# Designing a minibinder for a Death-on-curing protein

Binding a largely helical surface that mixes greasy side chains with polar ones poses a chemical problem: the binder must cover the hydrophobic groups without stranding the polar groups that it cuts off from water. The target here was a Death-on-curing protein from Paenibacillaceae, possibly a single domain of it, and the binder was a helical protein of 69 residues.

Target sequence: MKIIYLTRKQIVQLHDYALSQDGGLDGIKEPGYLDLIAEKPYTTLFNEEQYPGLFLKAAIYMEGLATAHAFNDANKRTALFVMLTFMSINGYSIDADADDLFEVTILVATNRWNRTQLARWIEEHARLS

Starting binder: MKSRREKFIITLFFAIIFLYKTLIKEVKDEEEKKILFSRARKQLKELARETGDKDIEEAFEDFLETYEE

Here is the predicted structure of the unmutated complex.
């Protein structure tokens, strides 16, 4: 199967789930960022993918959502859910406990990890399911 | 009161089941549906076992009854 991408609508729906855990102010703060984040993983230039590979694409979703503040609240939790569900629908689970997942999310959100470091971490913990 | 870990797993379970229901409904190719269902079943089963939550277990069984045809 080809890579299955998440739509803007699906990202917003995942944000709804993220809010259900800890509450917070609902709403989209920067709708243009959501469009950019949703489209970036399959961006092509001269018919060439700019971000090849499943793990890099997952990292792009997570980095974008964790750092761009597209929502009023729950940006970090949404970023994590989007990465995990993107990997899930493409046949991978992430072998890490919840505390490790939360820590990685903070490292990305605070710019302590770049996209390449995140993609490597995802690849190292990904397991076919 | 559920722990942060349990809340996270429960929320992830329902997010995954919702997303898979949408995908399976929209996919036209029967082999792709079987692949998506197989992925969902494995991952949802694992999440349901981690918490032991009865609502998750019921939701998982309902998902199986709907899509194992």
């Amino acid at each position: 199967m080809k890579i299955i991408y998440l739509t803007r609508k699906q990202i917003v729906q995942l944000h709804d789930y993220a809010l259900s855990q800890d509450g917070g102010l609902d709403g989209i703060k920067e709708p243009g960022y959501l469009d950019l984040i949703a489209e970036k993983p399959y961006t092509t230039l001269f018919n060439e993918e700019q971000y090849p590979g499943l793990f890099l694409k997952a990292a792009i979703y997570m980095e974008g959502l964790a750092t761009a503040h597209a929502f009023n609240d729950a940006n970090k939790r949404t970023a994590l859910f989007v990465m995990l569900t993107f990997m899930s629908i493409n046949g991978y689970s992430i072998d890490a406990d919840a505390d490790d997942l939360f820590e990685v999310t903070i490292l990305v959100a605070t710019n302590r990890w770049n996209r390449t470091q995140l993609a490597r971490w995802i690849e190292e913990h990904a397991r076919l399911s | 009161m559920k722990s942060r870990r349990e809340k996270f797993i429960i929320t992830l379970f329902f997010a995954i089941i919702f997303l898979y229901k949408t995908l399976i409904k929209e996919v036209k190719d029967e082999e792709e549906k079987k692949i998506l269902f197989s992925r969902a079943r494995k991952q949802l089963k694992e999440l349901a076992r981690e918490t032991g939550d009865k609502d998750i277990e019921e939701a998982f069984e309902d998902f199986l009854e709907t899509y194992e045809e």

All structures were computed, and every gain or loss reflects how a prediction rated the interface, with nothing measured. Each design was built on the baseline, the best binder up to that point, and compared with it. All changes were to the binder.

## Arginine 4 to methionine, leucine 19 to histidine

In the binder's first helix, Arg4 lay against target Phe102, and Leu19 against target Leu6, Gln10 and Ile89. The calculation strongly disfavored the pair and could not place the binder reliably. Polar histidine may have suited that partly greasy patch poorly, though the methionine could also have contributed.

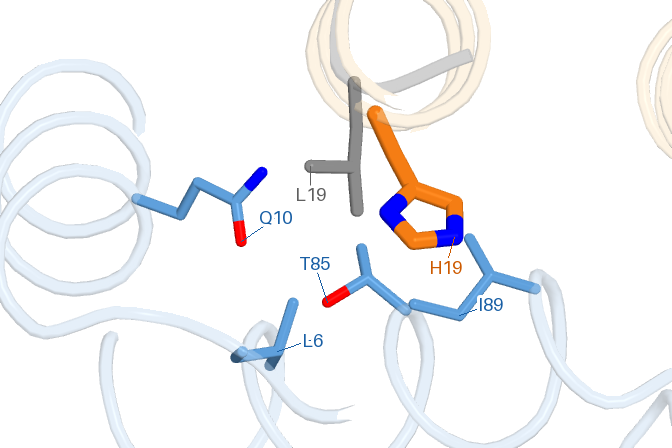
Leucine 19 to histidine, overlaid on the baseline pose near target Leu6, Gln10 and Ile89, with the old side chain gray, the new one orange and target residues blue. In every panel, a dashed line is a polar contact in that particular model; some don't hold up in repeat predictions, and the text doesn't count them.

## Threonine 22 to tyrosine, glutamate 32 to isoleucine

Thr22 grazed target Gln10, while Glu32, in the second helix, rested on target Met1. A large predicted loss followed, with no dependable binding position. The bulky tyrosine may have crowded the interface edge.

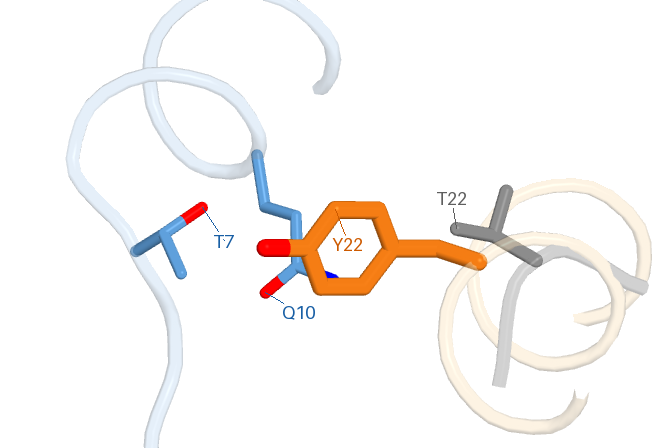
Threonine 22 to tyrosine, overlaid on the baseline pose near target Thr7 and Gln10.

## Tyrosine 20 to glutamate, leucine 23 to proline, lysine 42 to arginine

Tyr20 hydrogen-bonded to target Ser88, including its backbone, and leaned on target Ile89. Leu23 covered target Ile4 and Ile89, and Lys42 brushed target Ser129. This design came out far behind in the prediction, its placement uncertain. Proline disrupts helices, and glutamate would bring charge to a hydrophobic contact, so either could have been responsible.

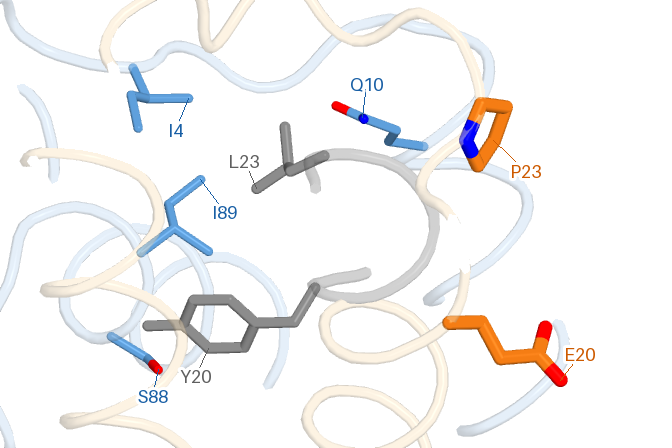
Tyrosine 20 to glutamate and leucine 23 to proline, overlaid on the baseline pose near target Ile4, Ser88 and Ile89.

## Phenylalanine 14 to tyrosine, arginine 39 to lysine

Phe14 touched target Tyr17. Arg39 hydrogen-bonded to the backbone of target Ile89 and lay along target Asn90 and Gly91. The result was a large predicted loss and no trustworthy complex. Lysine keeps the charge but lacks arginine's reach and flat, hydrogen-bonding tip, which may have mattered here.

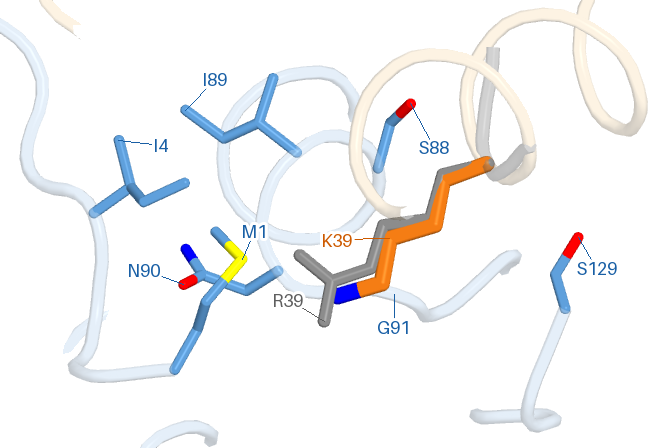
Arginine 39 to lysine, overlaid on the baseline pose near target Ile89, Asn90 and Gly91.

## Lysine 7 to arginine, isoleucine 16 to leucine

Lys7 only skimmed target Gln21, as Ile16 did target Thr85 and Ser88. The calculation favored this design, and it became the baseline. Arg7 formed a salt bridge with target Asp22, Leu16 settled on target Thr85, and binder Leu12 gained contact with target Phe81. Charge pairing and closer packing could both have helped.

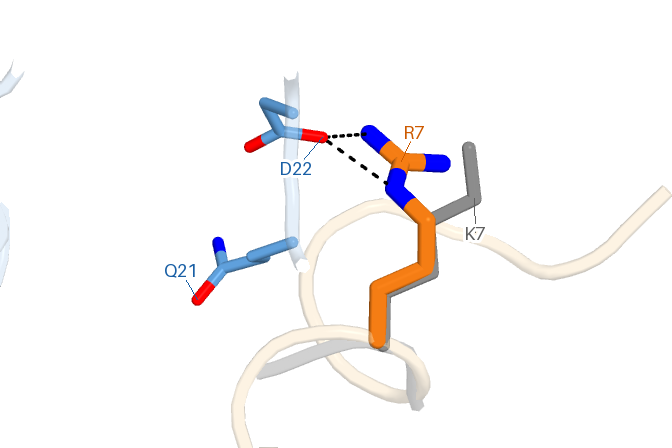
Lysine 7 to arginine, with target Gln21 and Asp22.

## Leucine 12 to methionine, tyrosine 20 to phenylalanine, leucine 23 to phenylalanine

Leu12 sat on target Phe81 and Leu84, while Tyr20 and Leu23 met the target around Ser88, Ile89 and Ile4. The prediction put this design far behind, without a reliable pose. Phenylalanine lacks the hydroxyl that Tyr20 offered target Ser88, a plausible cause, though not an isolated one.

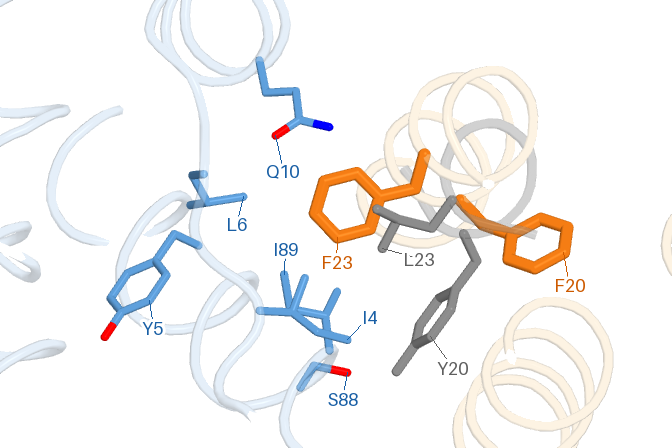
Leucine 23 and tyrosine 20 each changed to phenylalanine, near target Ile4, Ser88 and Ile89.

## Arginine 5 to glycine, leucine 12 to isoleucine

Arg5 rested on target Ala98, and Leu12 on target Phe81 and Leu84. The changes were heavily disfavored by the calculation. Ile12 kept both partners, but Gly5 hardly reached the target, and binder Tyr20 and Gln43 each lost a hydrogen bond to target Ser88. Flexible glycine and branched isoleucine may have unsettled the helix.

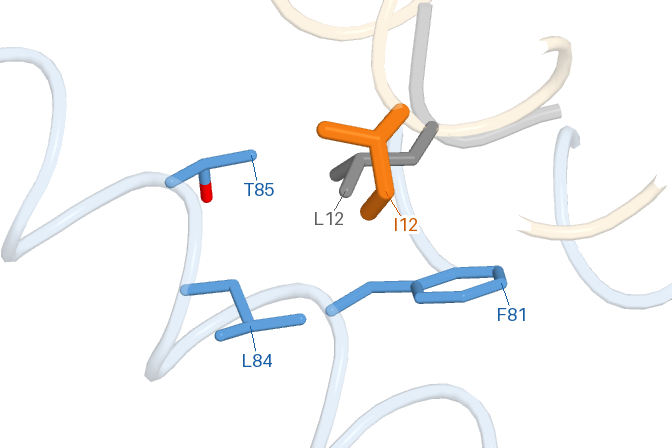
Leucine 12 to isoleucine, with target Phe81, Leu84 and Thr85.

## Tyrosine 20 to leucine, isoleucine 35 to valine, lysine 42 to glutamine

Tyr20 bonded to target Ser88, Ile35 touched target Met1, and Lys42 now lay against target Ser129. The predicted loss was large, and the binder's position was unresolved. Leucine's side chain cannot hydrogen-bond, which again suggested a role for the tyrosine hydroxyl.

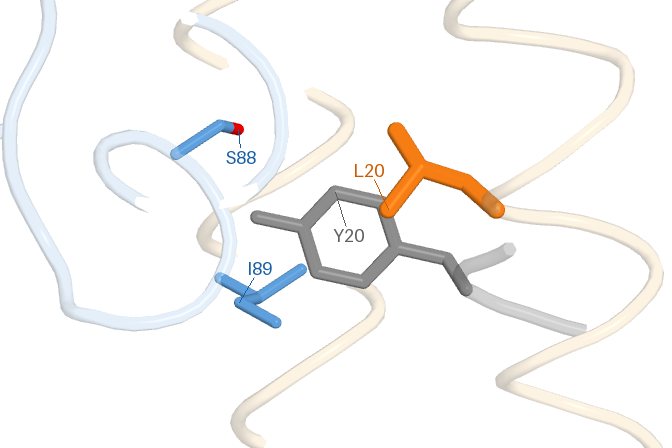
Tyrosine 20 to leucine, near target Ser88 and Ile89.

## Threonine 11 to leucine, leucine 12 to alanine

Thr11 nestled among target Tyr17, Gln21 and Phe81, and Leu12 covered target Phe81 and Leu84. This pair fell far behind in the prediction, yielding no credible arrangement. Moving bulk between neighbors may have crowded one spot and left a cavity at the other.

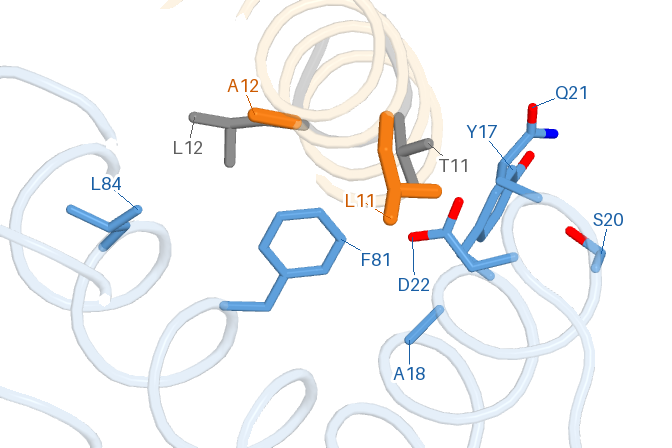
Threonine 11 to leucine and leucine 12 to alanine, near target Tyr17, Gln21, Phe81 and Leu84.

## Tyrosine 20 to asparagine, leucine 23 to asparagine

Both original residues contacted target Ile89, with Tyr20 also bonding to target Ser88. The calculation strongly disfavored the design and left its docking in doubt. Asparagine can hydrogen-bond, but it is short and polar, and probably could not cover this hydrophobic spot.

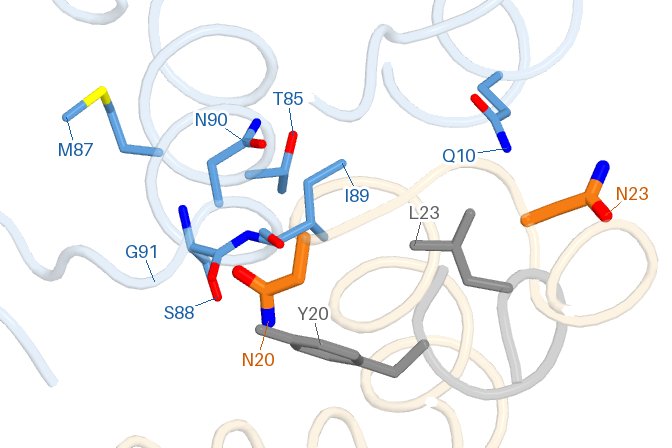
Tyrosine 20 and leucine 23 each changed to asparagine, overlaid on the baseline pose near target Ser88 and Ile89.

## Isoleucine 9 to lysine, isoleucine 17 to alanine, leucine 19 to isoleucine

Ile9 and Ile17 had no lasting target contact, whereas Leu19 touched target Leu6, Gln10 and Ile89. Together the changes gave a predicted gain and were carried into a new baseline. Ile19 now met target Gln10, Leu14 and Thr85, and binder Arg5 formed a salt bridge with target Asp99. Lys9 and Ala17 stayed clear of the target. Isoleucine's shape may have fitted better, although the other changes could have helped indirectly.

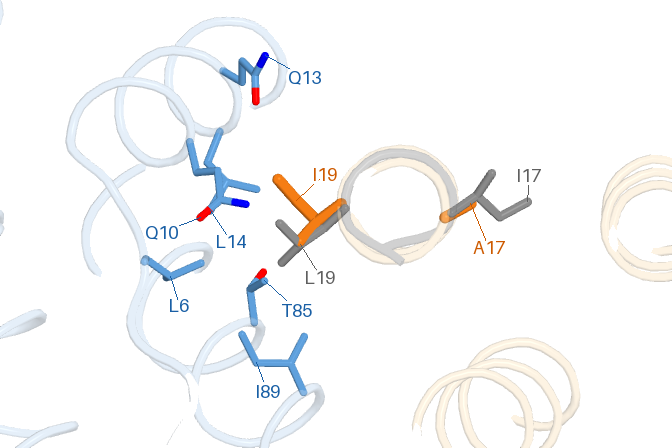
Leucine 19 to isoleucine and isoleucine 17 to alanine, with target Gln10, Leu14 and Thr85.

## Glutamate 32 to tryptophan, arginine 39 to histidine, lysine 42 to glutamate

Glu32 lay on target Met1, Arg39 bonded to the backbone of target Ile89, and Lys42 grazed target Ser129. The design came out far behind in the prediction. Trp32 spread over target Met1 and Lys2, and Glu42 remained marginal, but His39 kept only target Gly91. The lost backbone bond may have outweighed the added packing.

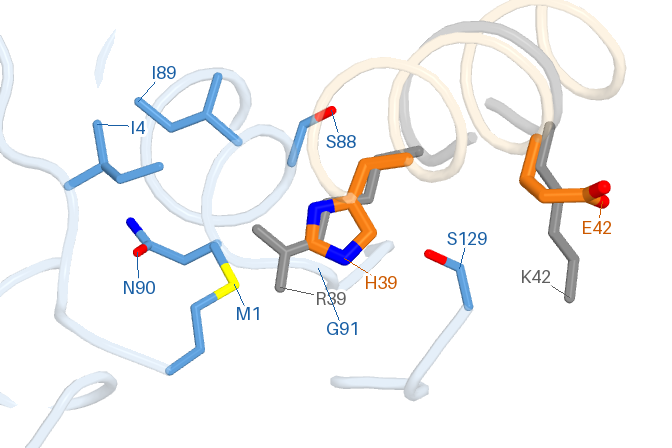
Arginine 39 to histidine and lysine 42 to glutamate, with target Ile89, Gly91 and Ser129.

## Arginine 4 to aspartate, leucine 16 to isoleucine, leucine 23 to tyrosine

Arg4 contacted target Phe102, Leu16 target Thr85, and Leu23 target Ile4 and Ile89. A predicted loss resulted. Tyr23 hydrogen-bonded to target Gln10 and the backbone of target Tyr5 but left Ile89, while Ile16 touched target Thr85 and Ser88. Asp4 abandoned target Phe102, and binder Arg7 lost its salt bridge. The new hydrogen bonds apparently did not repay the lost packing.

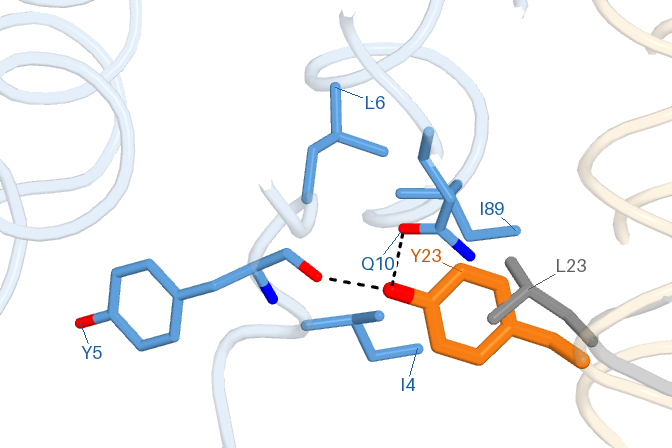
Leucine 23 to tyrosine, with target Ile4, Tyr5, Gln10 and Ile89.

## Arginine 4 to lysine, phenylalanine 18 to threonine, glutamine 43 to alanine

Arg4 lay on target Phe102, Phe18 on target Gln13 and Tyr17, and Gln43 hydrogen-bonded to target Ser88. The prediction was essentially unchanged, so the baseline stood. Lys4 kept target Phe102 but approached the like charge of target Arg77, and Thr18 hydrogen-bonded to target Tyr17. Gln43's bonds and binder Arg7's salt bridge disappeared, suggesting that they were dispensable or offset by new contacts.

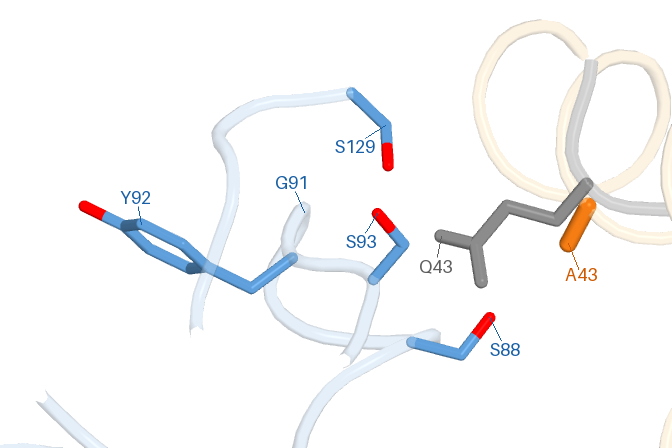
Glutamine 43 to alanine, with target Ser88, Ser93 and Ser129.

## Arginine 39 to leucine, lysine 42 to tyrosine

Arg39 held the target backbone at Ile89, and Lys42 just reached target Ser129. The calculation disfavored the pair. Tyr42 rested on target Ser129, but Leu39 touched only target Gly91, and binder Glu32 and Leu36 slipped off target Met1. As with lysine and histidine, the replacement probably could not reproduce arginine's backbone bond.

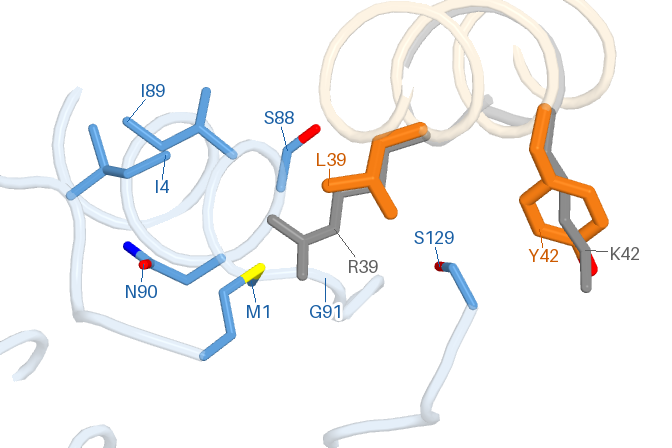
Arginine 39 to leucine and lysine 42 to tyrosine, with target Ile89, Gly91 and Ser129.

## Arginine 7 to tyrosine, leucine 12 to methionine, alanine 15 to serine

Arg7 paired with target Asp22, Leu12 covered target Phe81 and Leu84, and Ala15 sat against target Tyr17. These changes brought a large predicted loss. Met12 kept its partners, but Tyr7 traded the salt bridge for a backbone hydrogen bond with target Gln21, and Ser15 made only glancing contact. Binder Arg5 also lost target Ala98 and Asp99. Losing both salt bridges while putting a hydroxyl in a snug spot may explain the drop.

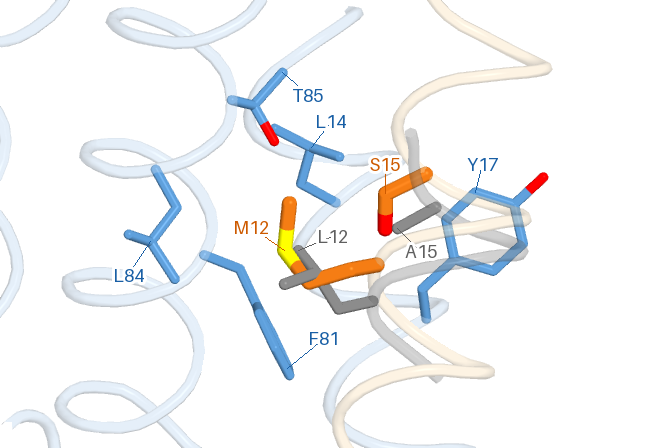
Leucine 12 to methionine and alanine 15 to serine, with target Tyr17, Phe81 and Leu84.

## Lysine 21 to serine, isoleucine 35 to methionine

Lys21 had no persistent target partner, and Ile35 touched target Met1. The design came out about level in the prediction and was not kept. Met35 merely brushed target Ile4, and binder Glu32 and Leu36 also left target Met1, so that terminal residue probably contributed little.

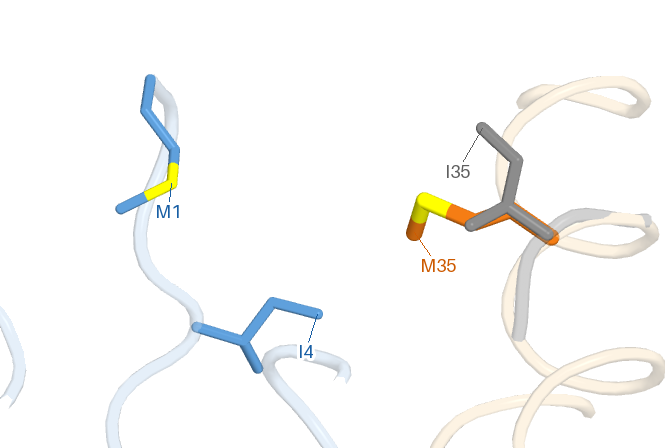
Isoleucine 35 to methionine, with target Met1 and Ile4.

## Glutamate 58 to lysine, leucine 64 to isoleucine

Both residues lay in the third helix, without regular target contact. The calculation showed no clear preference, and the baseline remained. Neither replacement engaged the target, which probably explains why even a charge reversal was tolerated.

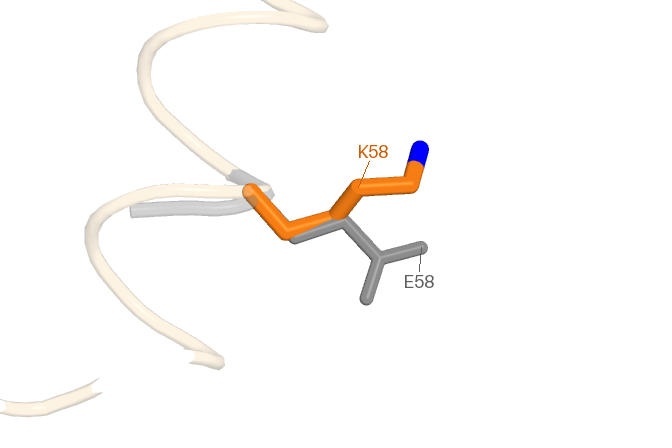
Glutamate 58 to lysine, with no target residue near enough to show.

## Leucine 12 to phenylalanine, glutamine 43 to methionine

Leu12 rested on target Phe81 and Leu84, and Gln43 bonded to target Ser88. There was no appreciable predicted gain or loss, and the changes were not adopted. Phe12 kept both partners, while Met43 lay on target Ser88 and Ser93 without hydrogen bonds. Position 12 apparently had room for a ring, and Gln43 again seemed replaceable.

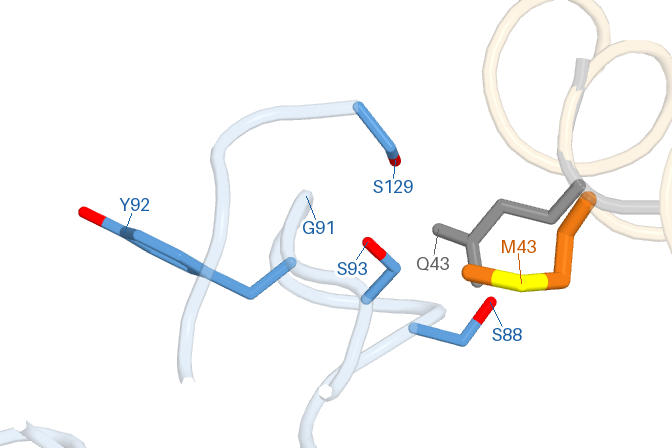
Glutamine 43 to methionine, with target Ser88 and Ser93.

## The resulting binder

The best design carried lysine 7 to arginine, isoleucine 9 to lysine, isoleucine 16 to leucine, isoleucine 17 to alanine and leucine 19 to isoleucine. It came out far ahead of the start, with a confidently predicted interface.

Its sequence: MKSRRERFKITLFFALAFIYKTLIKEVKDEEEKKILFSRARKQLKELARETGDKDIEEAFEDFLETYEE

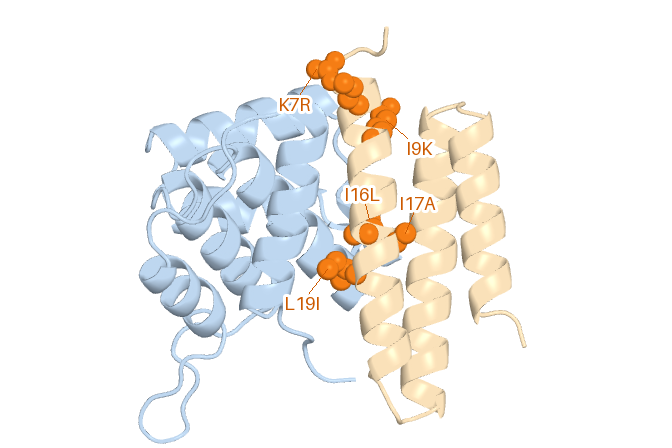
The whole complex, with the target pale blue, the binder pale orange and side chains that differ from the start as orange spheres.

## What this target wants from a binder

The predictions favored a hydrophobic face on the binder's first helix. Phe8, never varied, covered target Leu80, Phe81, Leu84, Ala98, Leu101 and Phe102. Leucine or phenylalanine suited position 12, with small Thr11 and Ala15 against target Tyr17. Leu16 and Ile19 met target Thr85, and Leu23 covered target Ile4 and Ile89. A long, positive side chain at position 4 lay on target Phe102, while Arg5 and Arg7 paired with target Asp99 and Asp22.

The calculation also favored keeping Tyr20 and Arg39, which hydrogen-bonded to the target at Ser88 and Ile89. Every design that replaced either fell behind, as did every design that replaced Leu23. Binder Gln43, the contacts with target Met1 and the third-helix positions tested appeared more forgiving.

The predictions argued against glycine or proline in the first helix, polar replacements at positions 15, 19 and 23, and shrinking position 12. Because changes always came in groups, these preferences remain inferences about individual residues.